# Reading a Helical Binder on a DUF4926 Domain

The feature that stands out most at this site is a tryptophan on one of the target's strands: a broad, flat, mostly greasy ring that can still form a hydrogen bond at its edge. The target was DUF4926, a bacterial protein domain of unknown function, and the binder was a 63-residue minibinder that met it with two helices and the loop between them.

Target sequence: MIPDIGDIIELVTDIPEKNLRAGVRGAVVHCHGNDVYEIEFTDENGETLDFSALHAKHFIVVWRAETRQWIPIAEQTSALVAGLPDDAAKEVLDFARFLFMRNYQSAGYKVLRKNSLSQHKHHTQIV

Starting binder sequence: SPTIPELIRWINEKNVVINERSDMIRNGEGGKEDQEAALFVVQSLTRYVPRLEKMLKEEIAKQ

Predicted complex (target, then binder):
Amino acid sequence: MIPDIGDIIELVTDIPEKNLRAGVRGAVVHCHGNDVYEIEFTDENGETLDFSALHAKHFIVVWRAETRQWIPIAEQTSALVAGLPDDAAKEVLDFARFLFMRNYQSAGYKVLRKNSLSQHKHHTQIV
Amino acid sequence: SPTIPELIRWINEKNVVINERSDMIRNGEGGKEDQEAALFVVQSLTRYVPRLEKMLKEEIAKQ
Repeated sequence: MIPDIGDIIELVTDIPEKNLRAGVRGAVVHCHGNDVYEIEFTDENGETLDFSALHAKHFIVVWRAETRQWIPIAEQTSALVAGLPDDAAKEVLDFARFLFMRNYQSAGYKVLRKNSLSQHKHHTQIV
Repeated sequence: SPTIPELIRWINEKNVVINERSDMIRNGEGGKEDQEAALFVVQSLTRYVPRLEKMLKEEIAKQ
């Protein structure tokens, strides 16, 4: 996704020389070219901390001005993975598979037990 | 460093975007979180224009 004016971004790297930490959010106010953008960062009260020129490798888009929609978590995750080396990206995929299987098994098991308990207390045939 | 024509163009472009996004906010589209995000961005752009205007004044003064 190419950042554009009016988008909200989130830092994915620390920028120590500007006292900016990963996870802080800002607004894109200008496009400089060469994948460099002017970002306004604000404090918790909405007051300007700084306007900083940053390369897009330091952030991801979290809200699109064009659509006025927050970017889904899955798409934000994909943007992060796209910036990783193949080995690190595979680690993310492996962890996602682990979580998916755990969530599917837990949810499915609880649903089946819940339905069985709600169907009345009688001796059902063992099949 | 930006030229005088570039700074004028950038200021005009930001004002167009500010007006367009302000109209969308006034029309009440989207939920509360979308309205807050839209307003946050419009306010950021609004704060950026004076910085461009200052740069323009400084560049003109070099003539």

That tryptophan is target Trp63. In the starting model, three small residues of binder helix 2, Ala37, Ala38 and Val41, rested against it. Around it the target offered a greasy strip (Ile5, Ile8, Val29, Phe51), an acidic pair (Glu38 and Glu40) and a basic residue, Arg68. Nothing here was measured: the complexes were computer models, and binding was judged from how favorable their interfaces looked. Whether any of these designs truly binds is unknown. Each trial changed the current lead, the best design so far, and was compared with it.

## The middle of helix 2

Trial 1 made the replacement Val41Leu. Binder Val41 sat on helix 2 against target Gly6, Ile8 and Trp63. Binding-wise, the Val41Leu variant was predicted to be severely impaired, so the starting design remained the current lead. The model gave no reliable placement for the new side chain. Leucine is larger than valine and branches farther from the backbone, so it may have suited this close-fitting spot poorly.

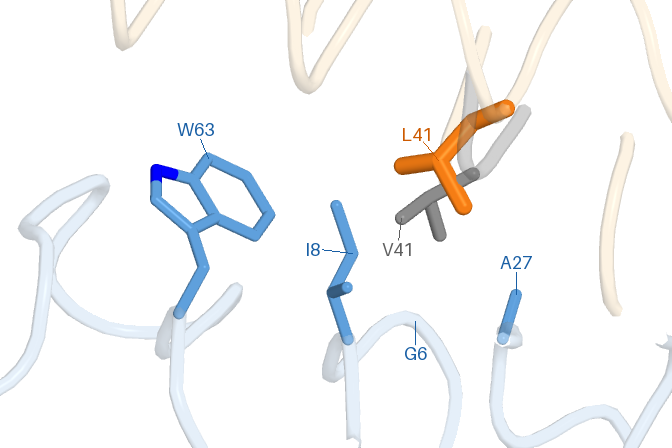
Close-up of Val41Leu, with the old side chain in gray, the new one in orange and target residues Gly6, Ile8, Ala27 and Trp63 in blue. Dashes in these pictures mark polar contacts in a single prediction; the text follows the consensus of the predictions, so the two can differ.

Trial 2 tested Phe40Tyr. Binder Phe40, one position earlier, lay on target Ile8 and Ala27. Benchmarked against the current lead, the Phe40Tyr variant ranked about equally for predicted binding, and it was not carried forward. Tyr40 kept both contacts, reached target Gly26 and Thr42 as well, and hydrogen-bonded to Thr42. Elsewhere, binder Asp34 gained a hydrogen bond to target Trp63. The contacts do not explain why these additions brought no predicted gain.

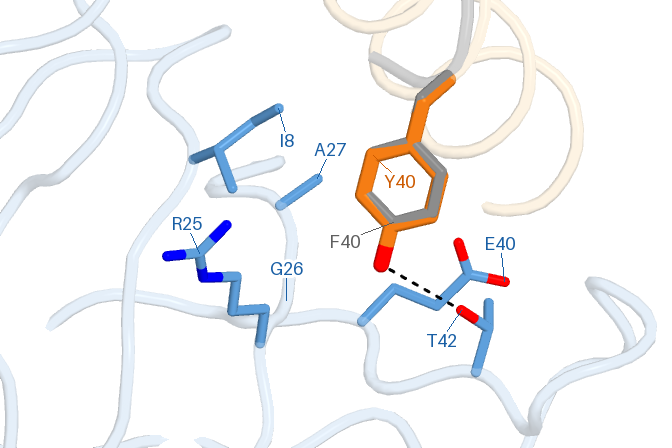
Close-up of Phe40Tyr near target residues Ile8, Gly26, Ala27 and Thr42.

Trial 3 introduced Ser44Trp. Binder Ser44 lay against target Glu40 and hydrogen-bonded to it. Introducing Ser44Trp was predicted to lower binding to the target by a wide margin, and the lead stayed put. No trustworthy placement emerged, so new contacts cannot be read. A likely reason is that a large aromatic ring replaced a small polar group beside a charged residue.

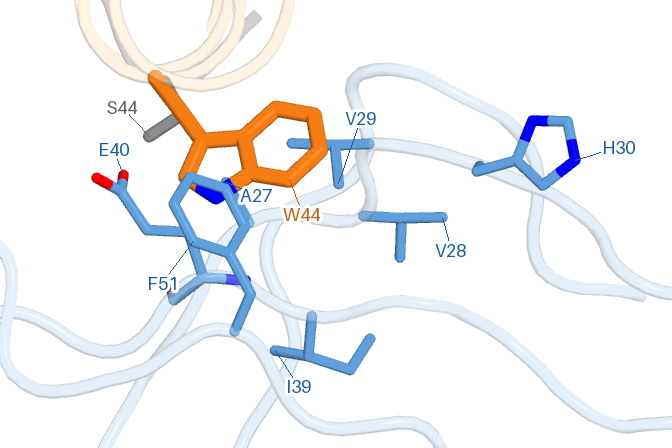
Close-up of Ser44Trp, laid onto the earlier design's pose, near target residues Val29, Glu40 and Phe51.

Trial 4 made the replacement Gln35Leu. Binder Gln35, nearer the start of helix 2, had no lasting contact with the target. Binding-wise, the Gln35Leu variant was predicted to be badly impaired, and the starting design was kept. The binder could not be placed dependably, and since Gln35 had touched nothing steadily, the contacts offer no explanation.

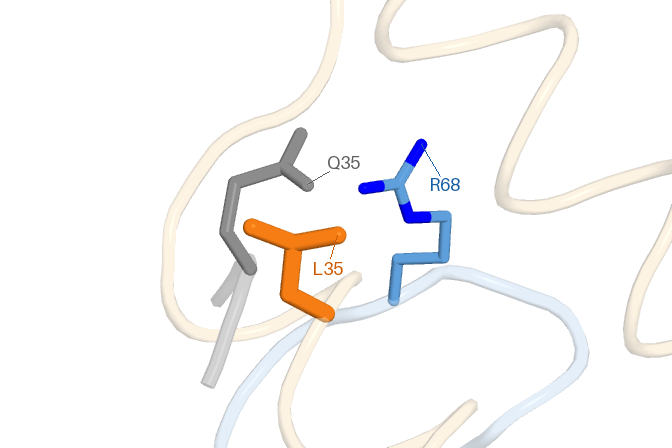
Close-up of Gln35Leu, laid onto the earlier design's pose, with target residue Arg68.

Trial 5 combined Ala37Leu, Ser44Thr and Leu45Val. Binder Ala37 touched target Trp63 and Trp70, Ser44 hydrogen-bonded to Glu40, and Leu45 filled in against Ile5 and Val29. Benchmarked against the current lead, the triple variant ranked far lower for predicted binding and was dropped. Its pose was too uncertain to interpret. Extra bulk at position 37 and lost bulk at position 45 may both have disturbed the fit, but the trial cannot separate the three replacements.

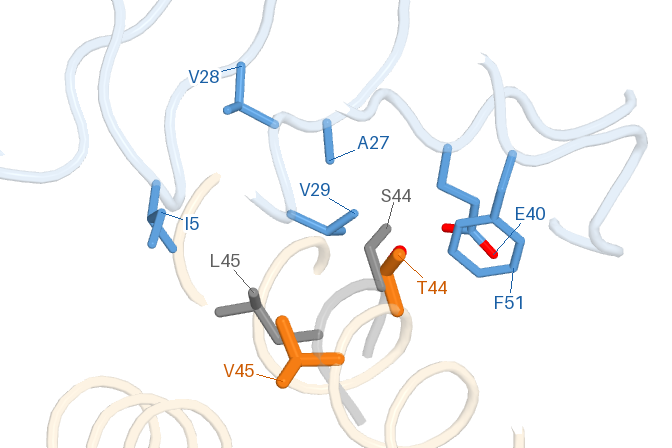
Close-up of Ser44Thr and Leu45Val, laid onto the earlier design's pose, near target residues Ile5, Val29 and Glu40.

## Helix 1 and the connecting loop

Trial 6 combined Arg21Lys, Met24Arg and Ala38Val. On helix 1, binder Arg21 only grazed target Ala65, while Met24 lay against Arg68; on helix 2, Ala38 touched Trp63. Introducing the three together was predicted to lower binding to the target sharply, leaving the lead as it was. Again the model settled on no dependable arrangement. Met24Arg would have brought a positive charge toward the positive Arg68, a plausible contributor, though the trial does not isolate it.

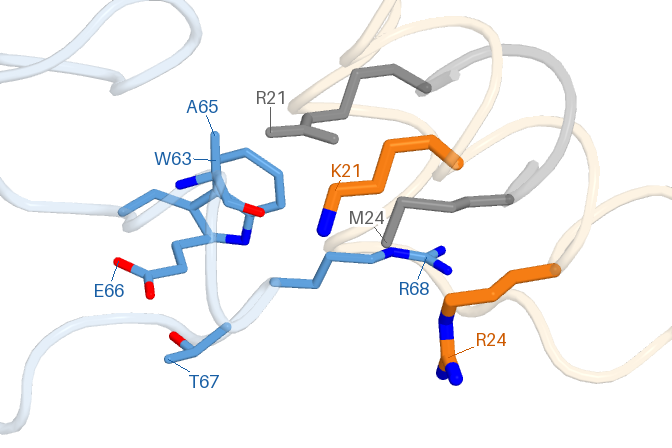
Close-up of Met24Arg and Arg21Lys, laid onto the earlier design's pose, near target residues Ala65 and Arg68.

Trial 7 combined Glu29Ala, Phe40Pro and Ser44Leu. Binder Glu29, in the loop, formed a salt bridge with target Arg68; Phe40 covered Ile8 and Ala27; Ser44 hydrogen-bonded to Glu40. Binding-wise, this variant was predicted to be impaired, and it was not adopted. The binder shifted on the target. Ala29 and Pro40 made no lasting contacts, and Leu44 touched target Ala27, Val29 and Glu40. Binder Trp10 gained His32, but Met24 lost Arg68, and Ala37 lost both tryptophans. Proline tends to disrupt helices, which may have contributed, though the three changes cannot be told apart.

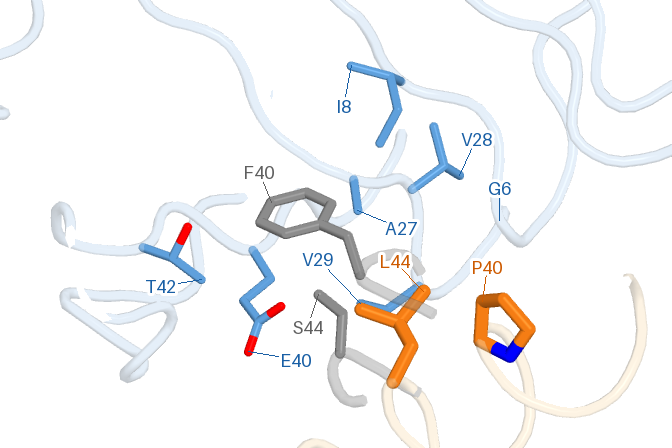
Close-up of Ser44Leu and Phe40Pro near target residues Ile8, Ala27, Val29 and Glu40.

## The start of helix 2

Trial 8 tested Asp34Asn. Binder Asp34 came only marginally close to target Trp63, Arg68 and Trp70. Benchmarked against the current lead, the Asp34Asn variant ranked higher for predicted binding and became the new lead. The Asn34 side chain hydrogen-bonded to Trp63 and to the backbone of Arg68. The likely reason is that a neutral amide can both give and receive hydrogen bonds, which suits a polar edge like this one.

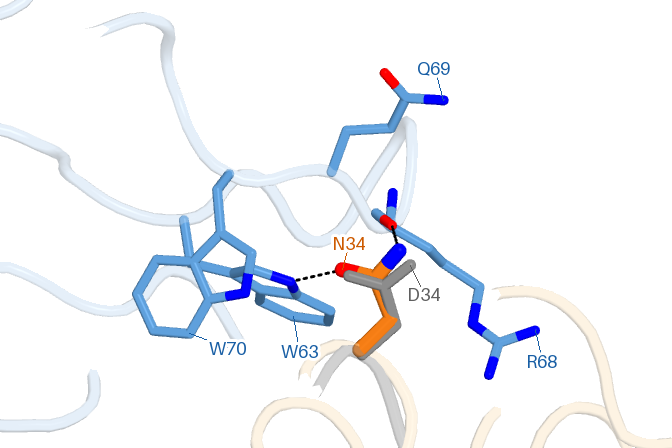
Close-up of Asp34Asn near target residues Trp63, Arg68 and Trp70.

## The loop and the far half of helix 2

Trial 9 combined Met24Phe, Glu29Lys and Tyr48Lys on the Asn34 lead. Binder Met24 touched target Arg68, Glu29 now only brushed it, and Tyr48 covered Val29, His30, Glu38 and Phe51. Introducing the three was predicted to lower binding to the target, so the lead held. Phe24 kept its contact with Arg68, and Lys29 had none that lasted. Lys48 formed a salt bridge with Glu38 but no longer touched His30. Binder Glu13 and Lys14 gained Ile5, and Arg21 hydrogen-bonded to the backbone of Ala65. Losing the tyrosine ring may have cost more than the new charge pair returned, though the replacements came together.

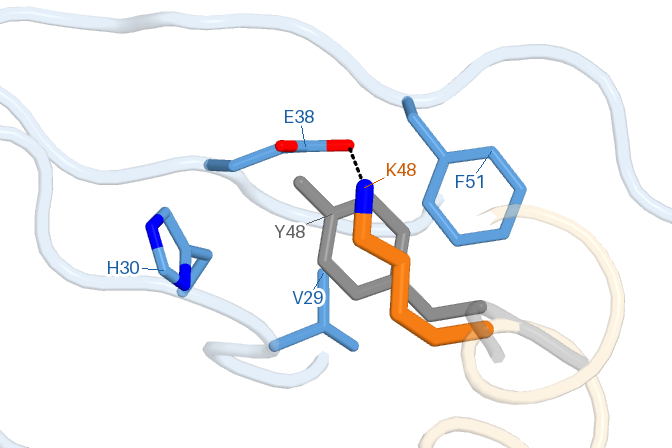
Close-up of Tyr48Lys near target residues Val29, His30, Glu38 and Phe51.

Trial 10 made the replacement Leu45Trp. Binder Leu45 nestled against target Ile5 and Val29. Binding-wise, the Leu45Trp variant was predicted to be heavily impaired, and the lead was unchanged. The side chain had no reliable position in the model. Tryptophan is greasy too, so its much greater size is the likelier problem.

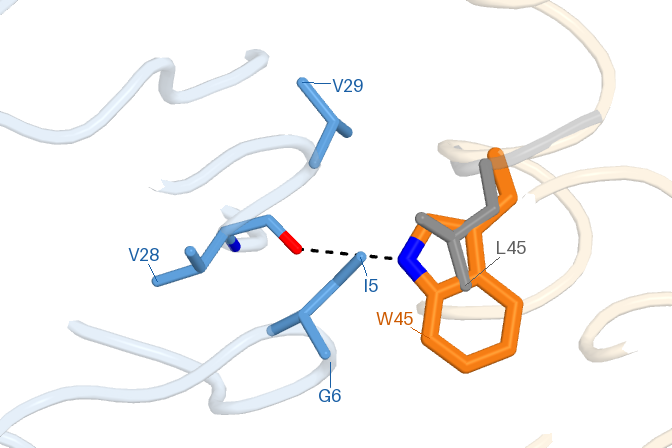
Close-up of Leu45Trp near target residues Ile5, Gly6, Val28 and Val29.

Trial 11 tested Tyr48Gln. Binder Tyr48 still covered target Val29, His30, Glu38 and Phe51. Benchmarked against the current lead, the Tyr48Gln variant ranked far lower for predicted binding and went no further. The model could not place it with confidence. Glutamine is polar and has no ring, so it probably could not replace the tyrosine's broad greasy surface.

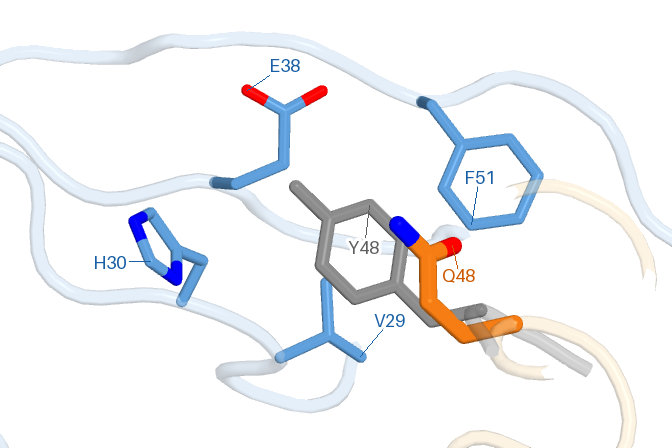
Close-up of Tyr48Gln near target residues Val29, His30, Glu38 and Phe51.

Trial 12 introduced Glu29Asp. Binder Glu29 made only fleeting contact with target Arg68. Introducing Glu29Asp was predicted to leave binding to the target essentially intact, and the lead was retained. Asp29 made the same marginal contact. The charge was unchanged and little had rested on this position, which fits the level result.

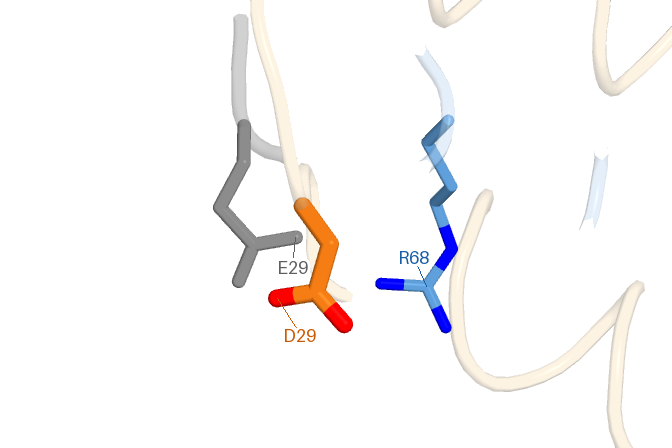
Close-up of Glu29Asp with target residue Arg68.

## Across both helices

Trial 13 combined Trp10Tyr, Arg47Asp and Arg51Ser. Binder Trp10 lay on target His30; Arg47 formed a salt bridge with Glu40 and a hydrogen bond to Thr48; Arg51 rested on Phe51. Binding-wise, the variant was predicted to be strongly impaired, and it was set aside. Tyr10 kept His30, and Ser51 lost Phe51. Asp47 kept its hydrogen bond to Thr48 but now sat near Glu40 with the same negative charge. Arg21 gained the Ala65 backbone and Phe40 gained Gly26 and Thr42, while Ala38 lost Trp63. The charge clash is a reasonable suspect, not an isolated cause.

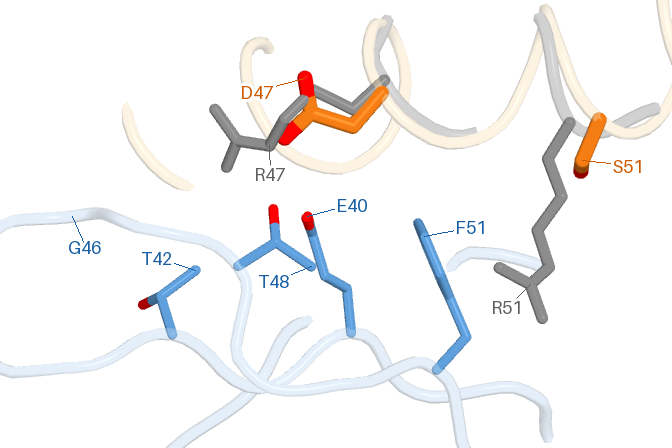
Close-up of Arg47Asp and Arg51Ser near target residues Glu40, Thr48 and Phe51.

Trial 14 paired Met24Phe with Phe40Tyr. Binder Met24 touched target Arg68, and Phe40 touched Ile8 and Ala27. Benchmarked against the current lead, the double variant ranked higher for predicted binding and became the new lead. Phe24 kept Arg68. Tyr40 added Gly26 and Thr42, with a hydrogen bond to Thr42. Binder Lys14 and Val17 gained Ile5, though Arg21 now sat near the like-charged Arg68. Tyrosine's added polar group may have helped, but Phe40Tyr alone had ranked level on an earlier lead, so the gain belongs to the pair.

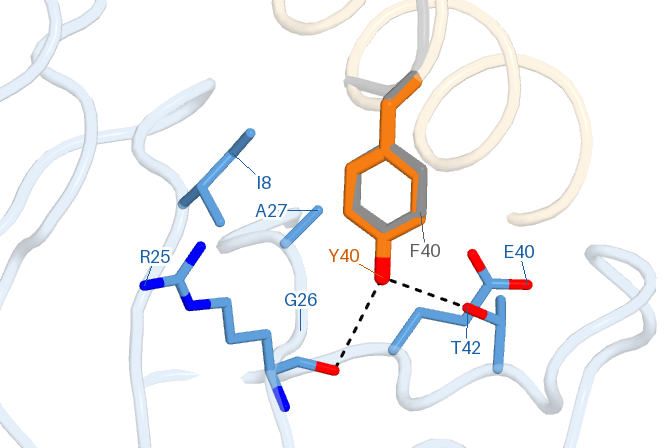
Close-up of Phe40Tyr in the double variant, near target residues Ile8, Gly26, Ala27 and Thr42.

Trial 15 combined Lys14Ala, Arg21Met and Thr46Met. Binder Lys14 touched target Ile5 and His30, with a hydrogen bond to His30; Arg21 lay on Ala65, close to Arg68; Thr46 had no lasting contact. Introducing the three was predicted to raise binding to the target, and they were carried forward. Ala14 kept only a faint touch on Ile5, and Met46 still had no steady partner. Met21 settled against Trp63 and Arg68. Removing the like charge beside Arg68 may have helped, but the trial does not separate the three.

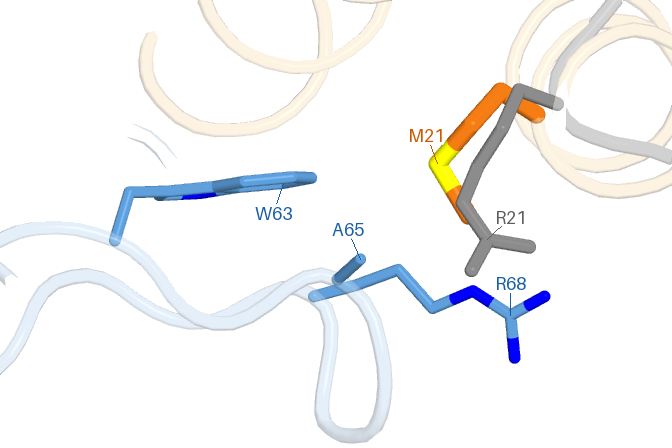
Close-up of Arg21Met near target residues Trp63, Ala65 and Arg68.

## Around target Trp63

Trial 16 combined Glu33Phe and Asn34Met. The backbone of binder Glu33 hydrogen-bonded to target Trp70, while the Asn34 side chain hydrogen-bonded to Trp63 and to the backbone of Trp70. Binding-wise, the variant was predicted to be profoundly impaired, and the lead stood. Phe33 kept its backbone hydrogen bond, but Met34 made only slight contact with Trp63, Arg68, Gln69 and Trp70. Methionine's side chain could not replace the amide's hydrogen bonds, a likely part of the loss.

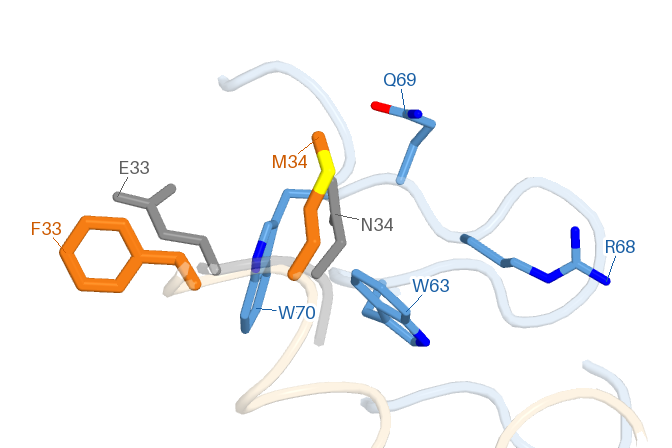
Close-up of Asn34Met and Glu33Phe near target residues Trp63, Arg68, Gln69 and Trp70.

Trial 17 combined Val41Leu and Arg47Ile. Binder Val41 touched target Gly6, Ile8 and Trp63, and Arg47 held its salt bridge with Glu40. Benchmarked against the current lead, the pair ranked far lower for predicted binding and was rejected. Leu41 kept only Gly6. Ile47 touched Glu40 and Phe51 but, being uncharged, could not form the salt bridge. That loss probably added to the poor fit of leucine, which had already done badly alone.

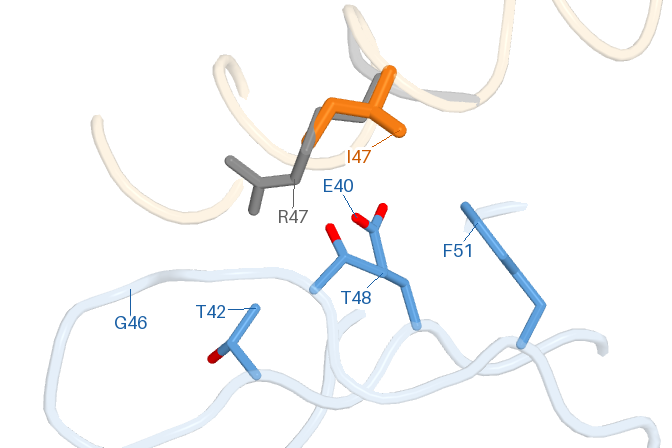
Close-up of Arg47Ile near target residues Glu40, Thr48 and Phe51.

Trial 18 combined Glu20Arg and Val41Ile. Binder Glu20 barely met target Arg68, and Val41 held Gly6, Ile8 and Trp63. Introducing the pair was predicted to leave binding to the target about as it was, so the lead remained. Arg20 made equally little contact. Ile41 kept all three partners and added Ala27. Arg47 gained a hydrogen bond to the backbone of Gly46, while Tyr40 lost Thr42 and its hydrogen bond to the backbone of Arg25. Isoleucine branches next to the backbone as valine does, which may be why it was tolerated.

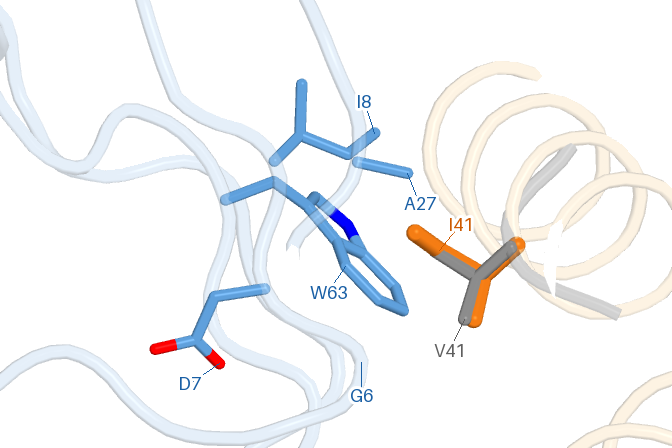
Close-up of Val41Ile near target residues Gly6, Ile8, Ala27 and Trp63.

Trial 19 combined Met21Arg and Asn34Asp. Binder Met21 lay against target Trp63 and Arg68, and Asn34 hydrogen-bonded to Trp63 and the Trp70 backbone. Binding-wise, the variant was predicted to be drastically impaired, and the lead was kept. Arg21 touched Ala65 and hydrogen-bonded to its backbone, but sat near the like-charged Arg68. Asp34 lost both hydrogen bonds, and Tyr40 lost its packing against Thr42. Binder Glu29 gained a salt bridge with Arg68. Like charge and lost hydrogen bonds probably both hurt, in unknown proportion.

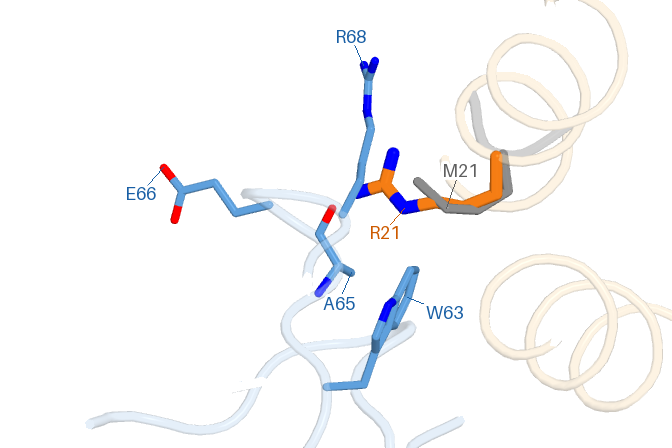
Close-up of Met21Arg near target residues Trp63, Ala65 and Arg68.

## The finished interface

The best design overall was the one that emerged from trial 15. It carried Lys14Ala, Arg21Met, Met24Phe, Asp34Asn, Phe40Tyr and Thr46Met, and it was predicted to bind far better than the starting design.

Final binder sequence: SPTIPELIRWINEANVVINEMSDFIRNGEGGKENQEAALYVVQSLMRYVPRLEKMLKEEIAKQ

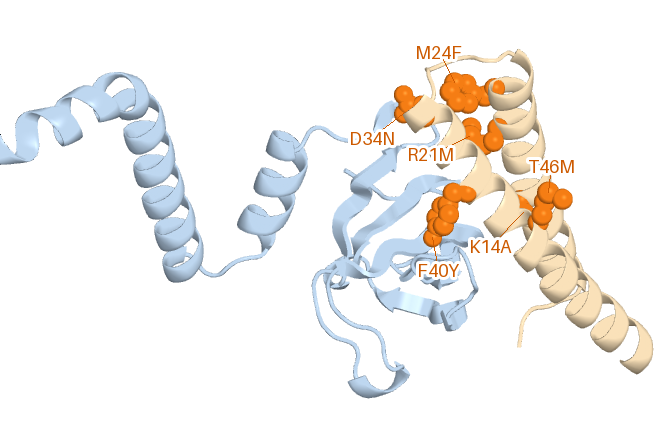
The whole final complex, with the target in pale blue, the binder in pale orange and the side chains that differ from the start as orange spheres.

## What this target wants from a binder

The predictions favored a helix 2 fitted closely to the sheet. Position 41, facing target Gly6, Ile8 and Trp63, wanted valine or isoleucine; leucine did badly alone and in company. Position 45, against Ile5 and Val29, favored leucine over the much larger tryptophan. Position 48 favored tyrosine, whose ring covered Val29 and Phe51: glutamine failed alone, and lysine fell within a losing trio. At position 40, phenylalanine and tyrosine were close to interchangeable, with tyrosine part of a winning pair.

Polar and charged positions needed their partners matched. Position 34 favored asparagine, which hydrogen-bonded to Trp63 and the nearby backbone. Position 44 favored serine beside Glu40, and tryptophan there should be avoided. Arginine at position 47 suited Glu40; aspartate and isoleucine both appeared in losing combinations, so the case is suggestive.

On helix 1, methionine at 21 and phenylalanine at 24 belonged to winning combinations near Arg68. Extra positive charge there looks unwise, though no trial isolated it. Small alanines at 37 and 38 against the tryptophans also seem worth keeping, with the same doubt. Loop position 29 accepted glutamate or aspartate equally. Position 35 is a caution: glutamine touched nothing steadily, yet replacing it with leucine was predicted to be very costly, for reasons the contacts do not show.